The surface covered by this antibody Fv was a patch of short helices and a connecting loop on an HTH merR-type domain-containing protein, with a mix of charged and aromatic side chains. All the structures and outcomes here came from model predictions, and none was measured in an experiment.

The target sequence: MEVIENAEYVTIGELVRLTGVRYSTLKFYTEEDMLHFEQAEENLTRRYKRAETLERILLIKKLKENGLSIPQIKEEIE

The starting Fv: VH: QVQLVQSGAEVKKPGASVKVSCKASGYTFLEFFIEWVRQAPRQGLEWMGEINPAKSTTRLNQKFKDRVTMTRDTSTSTVYMELSSLRSEDTAVYYCAREGLDSELAYWGQGTLVTVSS VL: DIVMTQTPLSLSVTPGQPASISCRSSQSLLNDFGYNSLYWYLHKPGQPPQLLIYEASNRASGVPDRFSGSGSGTDFTLKISRVEAEDVGVYYCMQGREEPYTFGGGTKVEIK

In silico complex, binder last:
């Protein structure tokens, strides 16, 4: 936990630990271009900027709580 | 490889409690939810709930909410499901399962038979 | 709770012949993202359930291509193009659309 709290980049599994959001949900957000990642090559581990991604996840959760659909959320966070 | 190894069979009296363990290996324990499903002899499969090992938070099927406690031990990569106030209809095989990358209930433990008899 | 209804309750199939299993849900399983939260499992006696199909139509890793899933909304089908001896067991559909996750009653597949 301490190591990933200080890291500039985290993996999707580390995002589960930080946010408590289910792995498959985070993967879905990634595949829908709602979370941004960096990847050296196609088959290598996706890396997420820790601070930006946490803020983005909190925003997505807030918008869902306010009743927005996923298409509406995607337009809002672009 | 992902493995979930459960504790052995148990025989209990009505009114007692049972605690089934599920030891995970082959992956990073805190990165995936673990779920519990049971099957009574002449019934189908029944989802009991899930635990997020990272936060120790749970979501439980309301049918069991007052009788089920799910916990975990991060030092041994083990989750536990405890069912209290046992009744004969709780006789079943209890499974732990981990979600997959794109799916629910992708990797299953071997099952633990719990028999409740007077 | 979402009620899942499977038909038939049992099938007796000549080896090499096709099998088809129907699963219907009391509510749509299509989520806000356009995917159906419908899963198929095979439960052989003495083994844990095995995931066959996720999201209605995607085969899980290691599952032979003779298994296919189809359907959307409330009506779903699992097909086995050519049943083999190793396919014997009880098949279950499951919805993951809303908690509690619920299973169909099962379809027993046997070789005659």
């Amino acid at each position: 936990m301490e190591v990933i709290e200080n890291a500039e980049y985290v993996t999707i599994g580390e995002l589960v630990r930080l946010t408590g959001v289910r792995y498959s949900t985070l993967k879905f957000y990634t595949e829908e271009d709602m979370l941004h990642f960096e990847q050296a090559e196609e088959n290598l581990t996706r890396r997420y900027k820790r601070a930006e991604t946490l803020e983005r996840i909190l925003l997505i959760k807030k918008l869902k709580e306010n009743g927005l659909s996923i298409p509406q959320i995607k337009e809002e966070i672009e | 490889q992902v493995q979930l190894v459960q504790s052995g069979a148990e025989v209990k009296k009505p009114g007692a409690s049972v605690k089934v363990s599920c030891k995970a290996s082959g992956y990073t324990f805190l990165e995936f939810f673990i779920e519990w499903v049971r099957q009574a002899p002449r019934q189908g499969l029944e989802w009991m709930g899930e635990i997020n090992p990272a936060k120790s938070t749970t979501r439980l099927n309301q049918k069991f909410k007052d009788r089920v406690t799910m916990t975990r031990d991060t030092s041994t990569s083990t989750v536990y499901m405890e069912l209290s106030s046992l009744r004969s209809e709780d006789t079943a095989v209890y499974y732990c399962a981990r979600e997959g990358l794109d799916s629910e209930l992708a990797y299953w433990g071997q099952g633990t038979l719990v028999t409740v008899s007077s | 709770d979402i009620v899942m209804t499977q038909t038939p309750l049992s099938l007796s199939v000549t080896p090499g012949q096709p099998a088809s299993i129907s699963c219907r849900s009391s509510q749509s399983l299509l989520n806000d993202f356009g995917y159906n939260s419908l899963y198929w499992y095979l439960h052989k006696p003495g083994q844990p359930p095995q995931l066959l199909i996720y999201e209605a139509s995607n085969r899980a890793s290691g599952v032979p291509d003779r298994f296919s899933g189809s359907g959307s909304g409330t009506d779903f089908t699992l097909k086995i193009s050519r049943v083999e001896a190793e396919d014997v067991g009880v098949y279950y559909c499951m919805q993951g659309r809303e908690e509690p996750y619920t299973f169909g009653g099962g379809t027993k597949v046997e070789i005659k």

HC and LC mark the binder's heavy and light chains, each numbered sequentially rather than by an antibody scheme. Every mutant was compared with the baseline, meaning the best design so far. The first baseline was the starting Fv, which could not be placed reliably on the target.

The first mutant was HC E31->H, in CDR-H1, and computed binding went down. An acid gave way to a mostly neutral ring, but neither version had a trustworthy pose, so no contact could explain the drop.

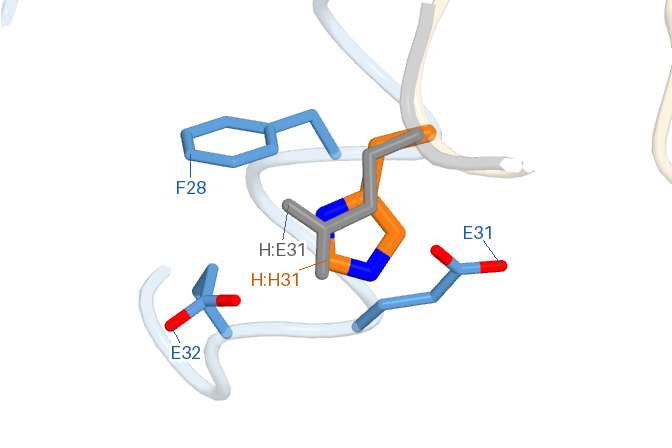
HC E31->H near target F28, E31 and E32, with the old binder laid onto the new pose, the old side chain gray, the new one orange and target residues blue. Throughout, dashed lines are the polar contacts of just the one model drawn; the text follows the consensus of the predictions, so the two can differ.

HC D102->L + LC F33->Y also lowered computed binding. The pair removed a charge from CDR-H3 and added a hydroxyl to CDR-L1. The placement stayed uncertain, and neither mutation could be blamed individually.

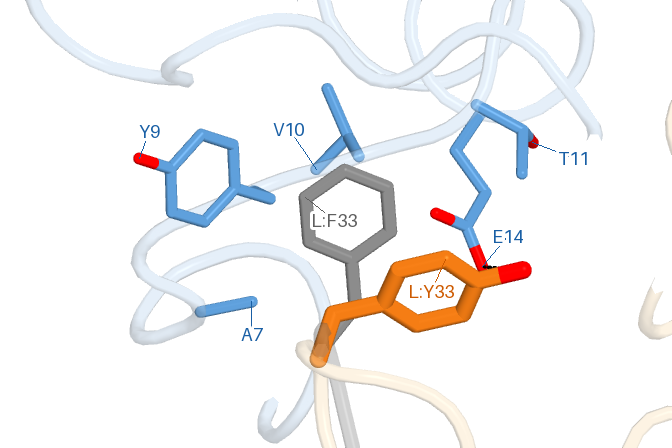
LC F33->Y near target Y9, T11 and E14, with the old binder laid onto the new pose.

With HC F33->S + LC Y101->R, computed binding fell. Aromatic rings in CDR-H1 and CDR-L3 became a small polar group and a positive charge, again without a dependable interface to interpret.

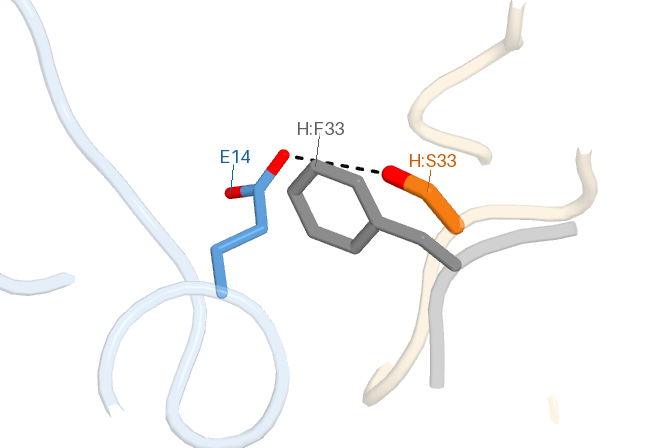
HC F33->S beside target E14, with the old binder overlaid on the new pose.

HC F33->D left computed binding about where it was. Trading this CDR-H1 ring for an acid revealed little in a binder that had no settled position either way.

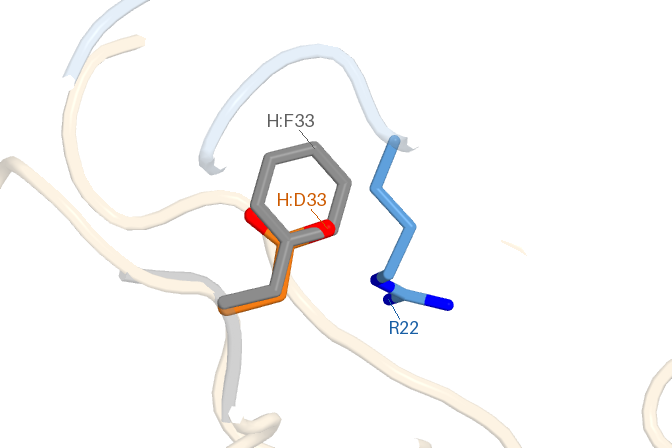
HC F33->D beside target R22, with the old binder overlaid on the new pose.

Computed binding hardly moved for HC E31->D + HC E104->V. Shortening an acid in CDR-H1 and making one in CDR-H3 hydrophobic left the pose unresolved, and the starting Fv remained the baseline.

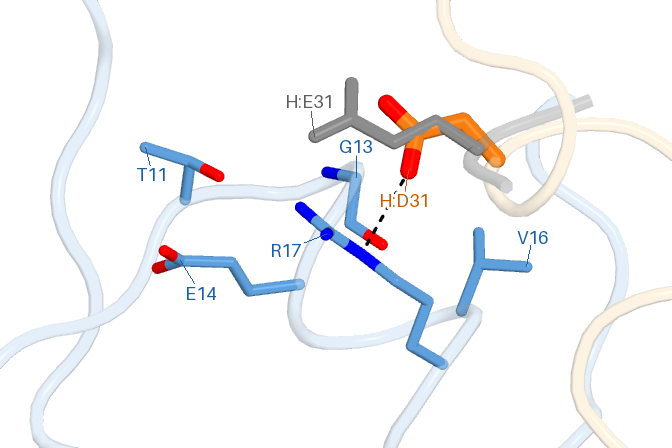
HC E31->D with target G13, E14 and R17.

HC L101->E sent computed binding up and became the new baseline. The Fv now had a credible pose, in which this CDR-H3 glutamate lay against target Y23 and formed a salt bridge with target K27. Glutamate probably suited the spot because its methylene groups could rest on the ring while its carboxylate met the lysine. Leucine could have offered only the nonpolar part.

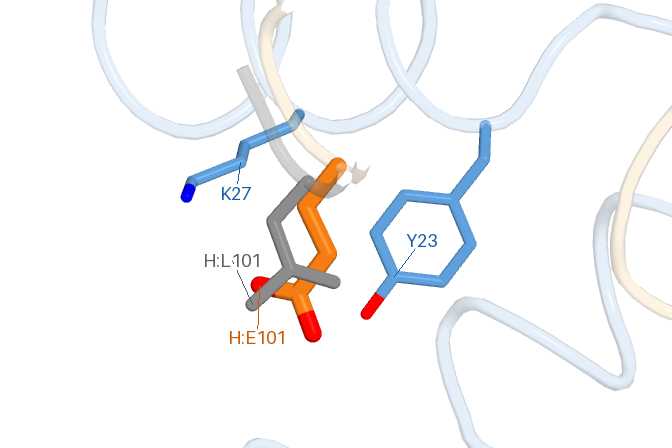
HC L101->E with target Y23 and K27.

At the same position, HC E101->Y brought computed binding down. Tyrosine had no charge to pair with target K27, and the pose became uncertain again. Like leucine, it suggested that bulk beside target Y23 was no substitute for the acid.

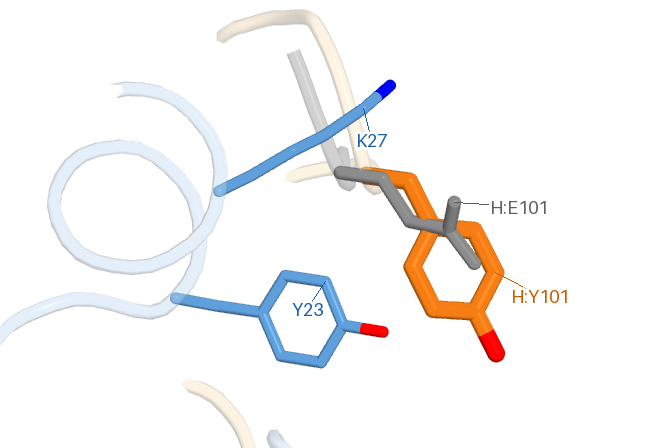
HC E101->Y with target Y23 and K27.

HC A54->W, in CDR-H2, made computed binding drop sharply. The alanine had been tucked against target R17, whereas the tryptophan mutant had no reliable placement. A space that fitted a methyl group was probably too tight for an indole.

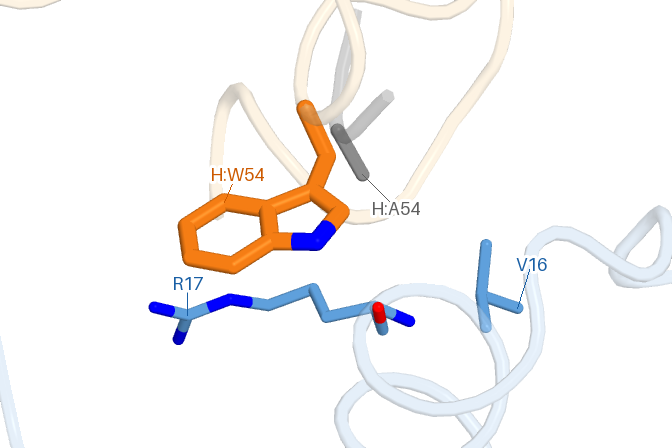
HC A54->W beside target V16 and R17.

For LC Y35->E, computed binding held roughly level, and the baseline kept its tyrosine. That CDR-L1 ring had rested on target F28, which the glutamate only grazed. Apparently the tyrosine's packing could be given up at little net cost.

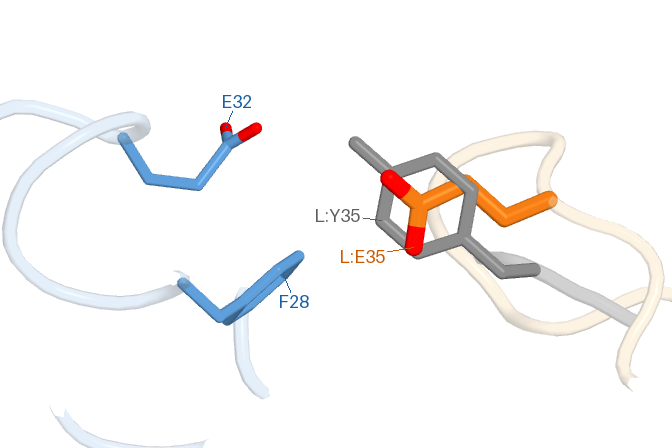
LC Y35->E with target F28 and E32.

Computed binding fell a long way with HC A54->Y. Replacing the methyl group next to target R17 again left the Fv without a convincing pose. Together with the tryptophan result, this pointed to a lack of room for large rings.

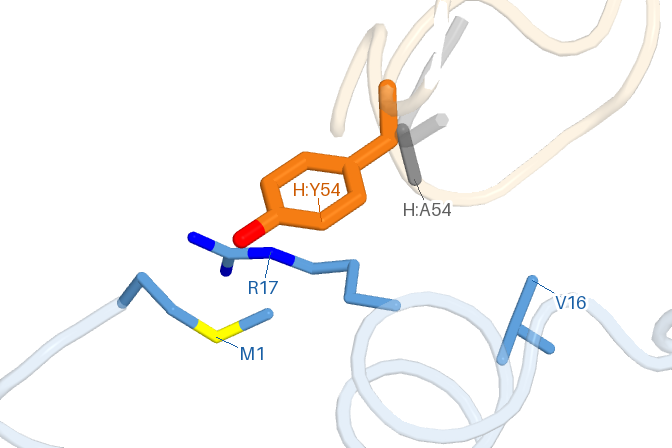
HC A54->Y with target M1, V16 and R17.

HC F33->D, now made on the baseline carrying HC E101, drove computed binding far down. The phenylalanine had leaned on target R22, and with aspartate no dependable pose remained. An acid might look like a natural partner for arginine, but this position seemed to need the ring's broad face. The same mutation had been neutral in the starting Fv, presumably because there was no established interface to lose.

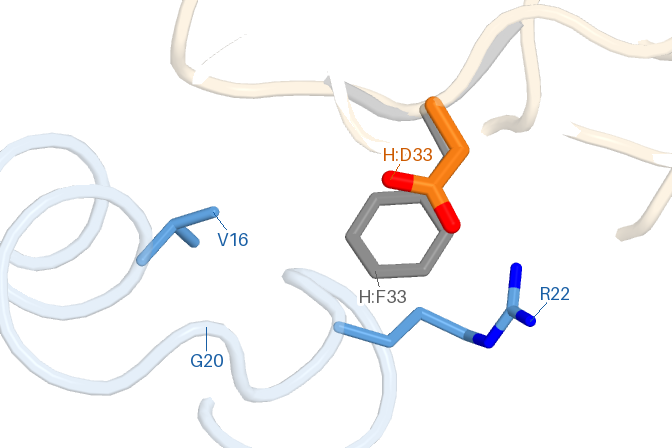
HC F33->D near target V16, G20 and R22, with the mutant laid onto the earlier design's pose.

The double mutant HC E101->L + HC D102->S reduced computed binding. Both CDR-H3 acids had been salt-bridged to target K27, and HC E101 had also touched target Y23. Without them the placement became doubtful. Losing the charge around the lysine was a plausible cause, although this mutant did not separate the two positions.

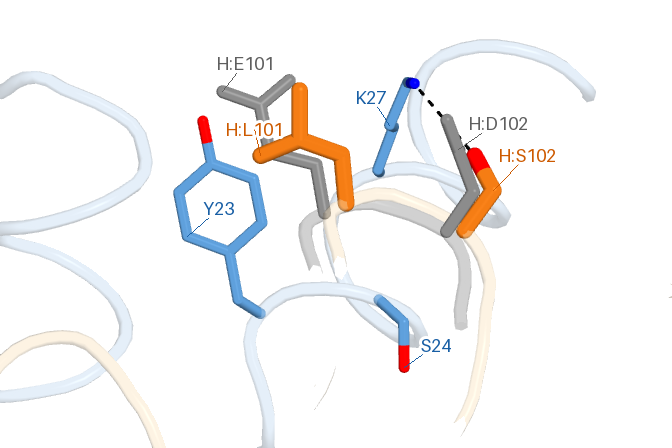
HC E101->L + HC D102->S with target Y23, S24 and K27.

With HC E31->D + LC Y35->R, computed binding rose, and both mutations entered the baseline. HC E31 had lain against target G13 and R17; the shorter aspartate kept the glycine contact and made a salt bridge to the arginine. LC R35 preserved the tyrosine's packing against target F28 and added a salt bridge to target E32.

Elsewhere, HC N52 and LC D32 gained hydrogen bonds to the backbone of target G20 and I70, respectively. LC F33 exchanged contact with target Y29 for target E32, and HC R59 no longer sat near the like charge of target R22. Better charge pairing probably helped, but the gain could not be assigned to either mutation alone.

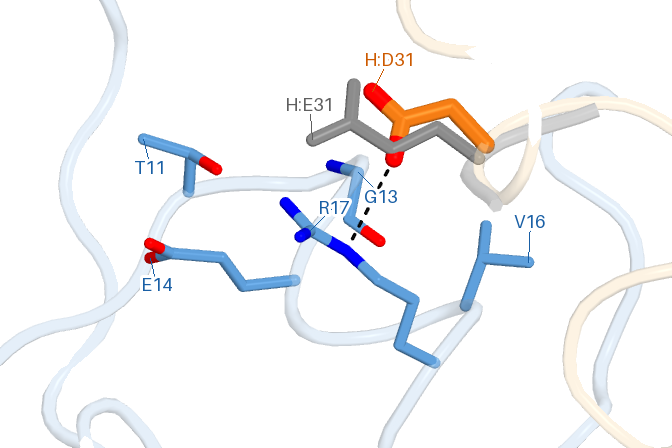
HC E31->D with target T11, G13, E14, V16 and R17.

HC D102->S by itself made little difference to computed binding and was not kept. The aspartate had packed and paired with target K27, but it also lay near the negative charge of target E31. Serine hydrogen-bonded to the lysine instead, so weaker attraction may have been offset by less repulsion. This hinted that HC E101->L had been the costly half of the earlier pair, though the baseline had changed since.

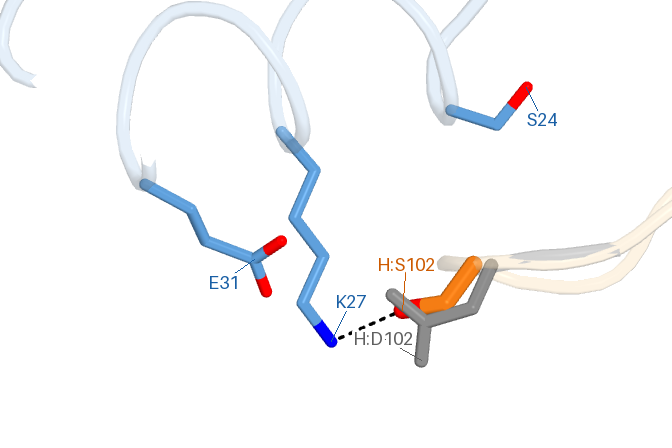
HC D102->S with target S24, K27 and E31.

HC S103->G, in CDR-H3, raised computed binding and was carried forward. Serine and glycine both merely brushed target S24, so the local contact did not explain the gain. Around target R22, HC E35 gained a salt bridge, HC E104 lost one, and the positive HC R59 came close again. HC D102 stopped packing against target K27 while keeping its salt bridge, and LC D32 lost its hydrogen bond to target I70. Glycine may have let the loop settle more comfortably, but these mixed changes left the reason open.

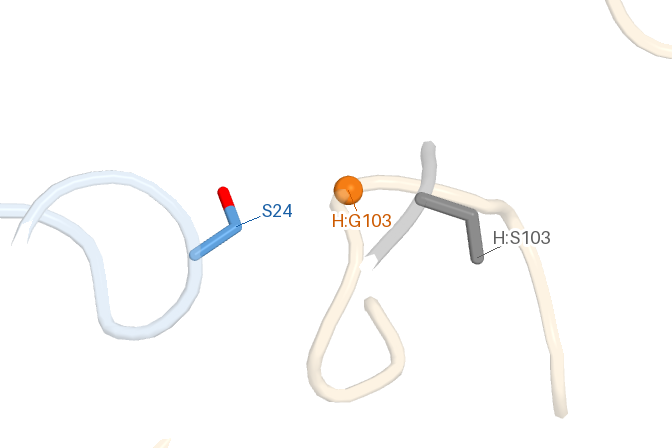
HC S103->G beside target S24.

On this baseline, HC F33->D cut computed binding steeply. The ring against target R22 was removed, and confidence in the pose went with it. The mutations accumulated elsewhere evidently could not make up for that packing.

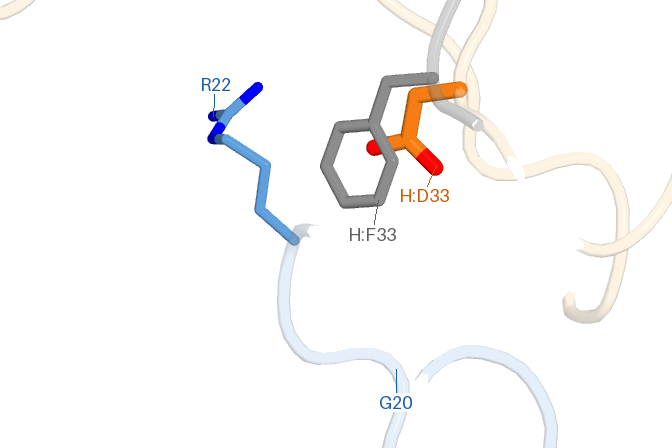
HC F33->D near target G20 and R22, with the mutant laid onto the earlier design's pose.

Computed binding went far down for HC F33->Y + LC R35->I. The tyrosine still lay on target R22 and added a hydrogen bond to the backbone of target G20. In the baseline, LC R35 had covered target F28 and by now bridged to both target E31 and E32; isoleucine made only glancing contact with the ring and had no charge for the acids. The contacts made the LC mutation the likelier cause, but neither was tested alone.

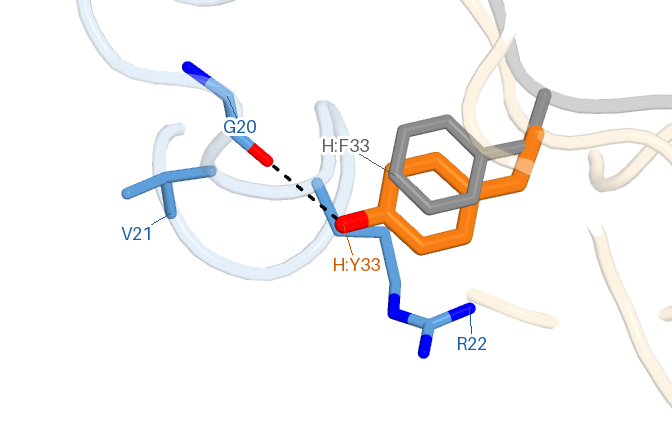
HC F33->Y with target G20, V21 and R22.

HC F32->L + LC R35->H produced a large fall in computed binding. In CDR-H1, leucine maintained the phenylalanine's contact with target Y23. Histidine, shorter than arginine and mostly neutral, made no consistent contact, giving up target F28, E31 and E32. HC D102 was no longer near the like charge of target E31, but any relief was not enough. Loss of the arginine again looked the likelier explanation, although a cost from the leucine could not be excluded.

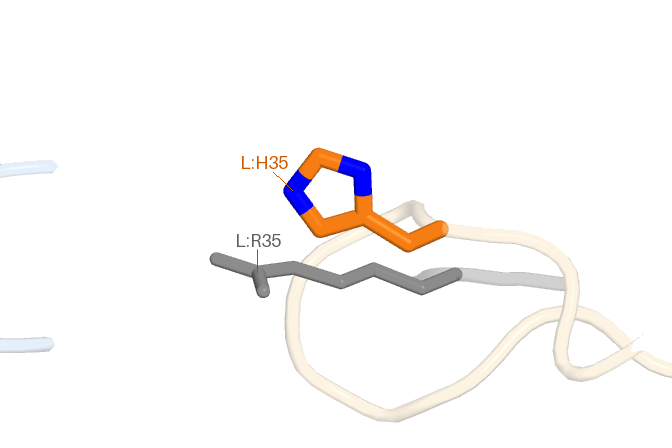
LC R35->H, with the old binder laid onto the new pose and no target residue close enough to be drawn.

The best design overall carried HC E31->D + HC L101->E + HC S103->G + LC Y35->R. Its computed binding was far above that of the starting Fv, and its interface was predicted with confidence.

Its sequence: VH: QVQLVQSGAEVKKPGASVKVSCKASGYTFLDFFIEWVRQAPRQGLEWMGEINPAKSTTRLNQKFKDRVTMTRDTSTSTVYMELSSLRSEDTAVYYCAREGEDGELAYWGQGTLVTVSS VL: DIVMTQTPLSLSVTPGQPASISCRSSQSLLNDFGRNSLYWYLHKPGQPPQLLIYEASNRASGVPDRFSGSGSGTDFTLKISRVEAEDVGVYYCMQGREEPYTFGGGTKVEIK

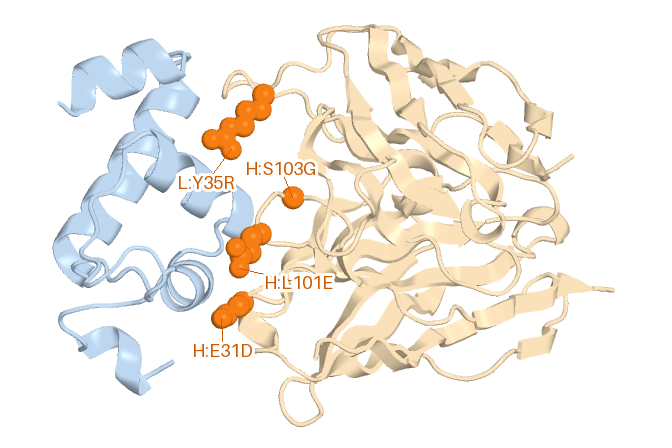
The whole final complex, with the target pale blue, the binder pale orange and the side chains that differ from the start as orange spheres.

What the predictions favored on this target was complementary charge backed by close packing. On the basic part of the site, that meant glutamate at HC 101 for target Y23 and K27, and aspartate at HC 31 for target R17, although the aspartate's own benefit was never isolated. Target R22 was held by the ring of HC F33 and the acids HC E35, E50 and E99; those acids were never varied. On the acidic part, the favored residue was arginine at LC 35, long enough to lie across target F28 and reach target E31 and E32. HC F32 against target Y23, and LC F33 against target F28, Y29 and I70, supplied further aromatic packing.

The predictions also favored small residues at HC 54 and HC 103, namely alanine and glycine, while HC 102 accepted either aspartate or serine. They argued against large rings at HC 54, leucine or tyrosine at HC 101, combinations that removed LC R35, and aspartate in place of the ring at HC 33, even with a target arginine right beside it.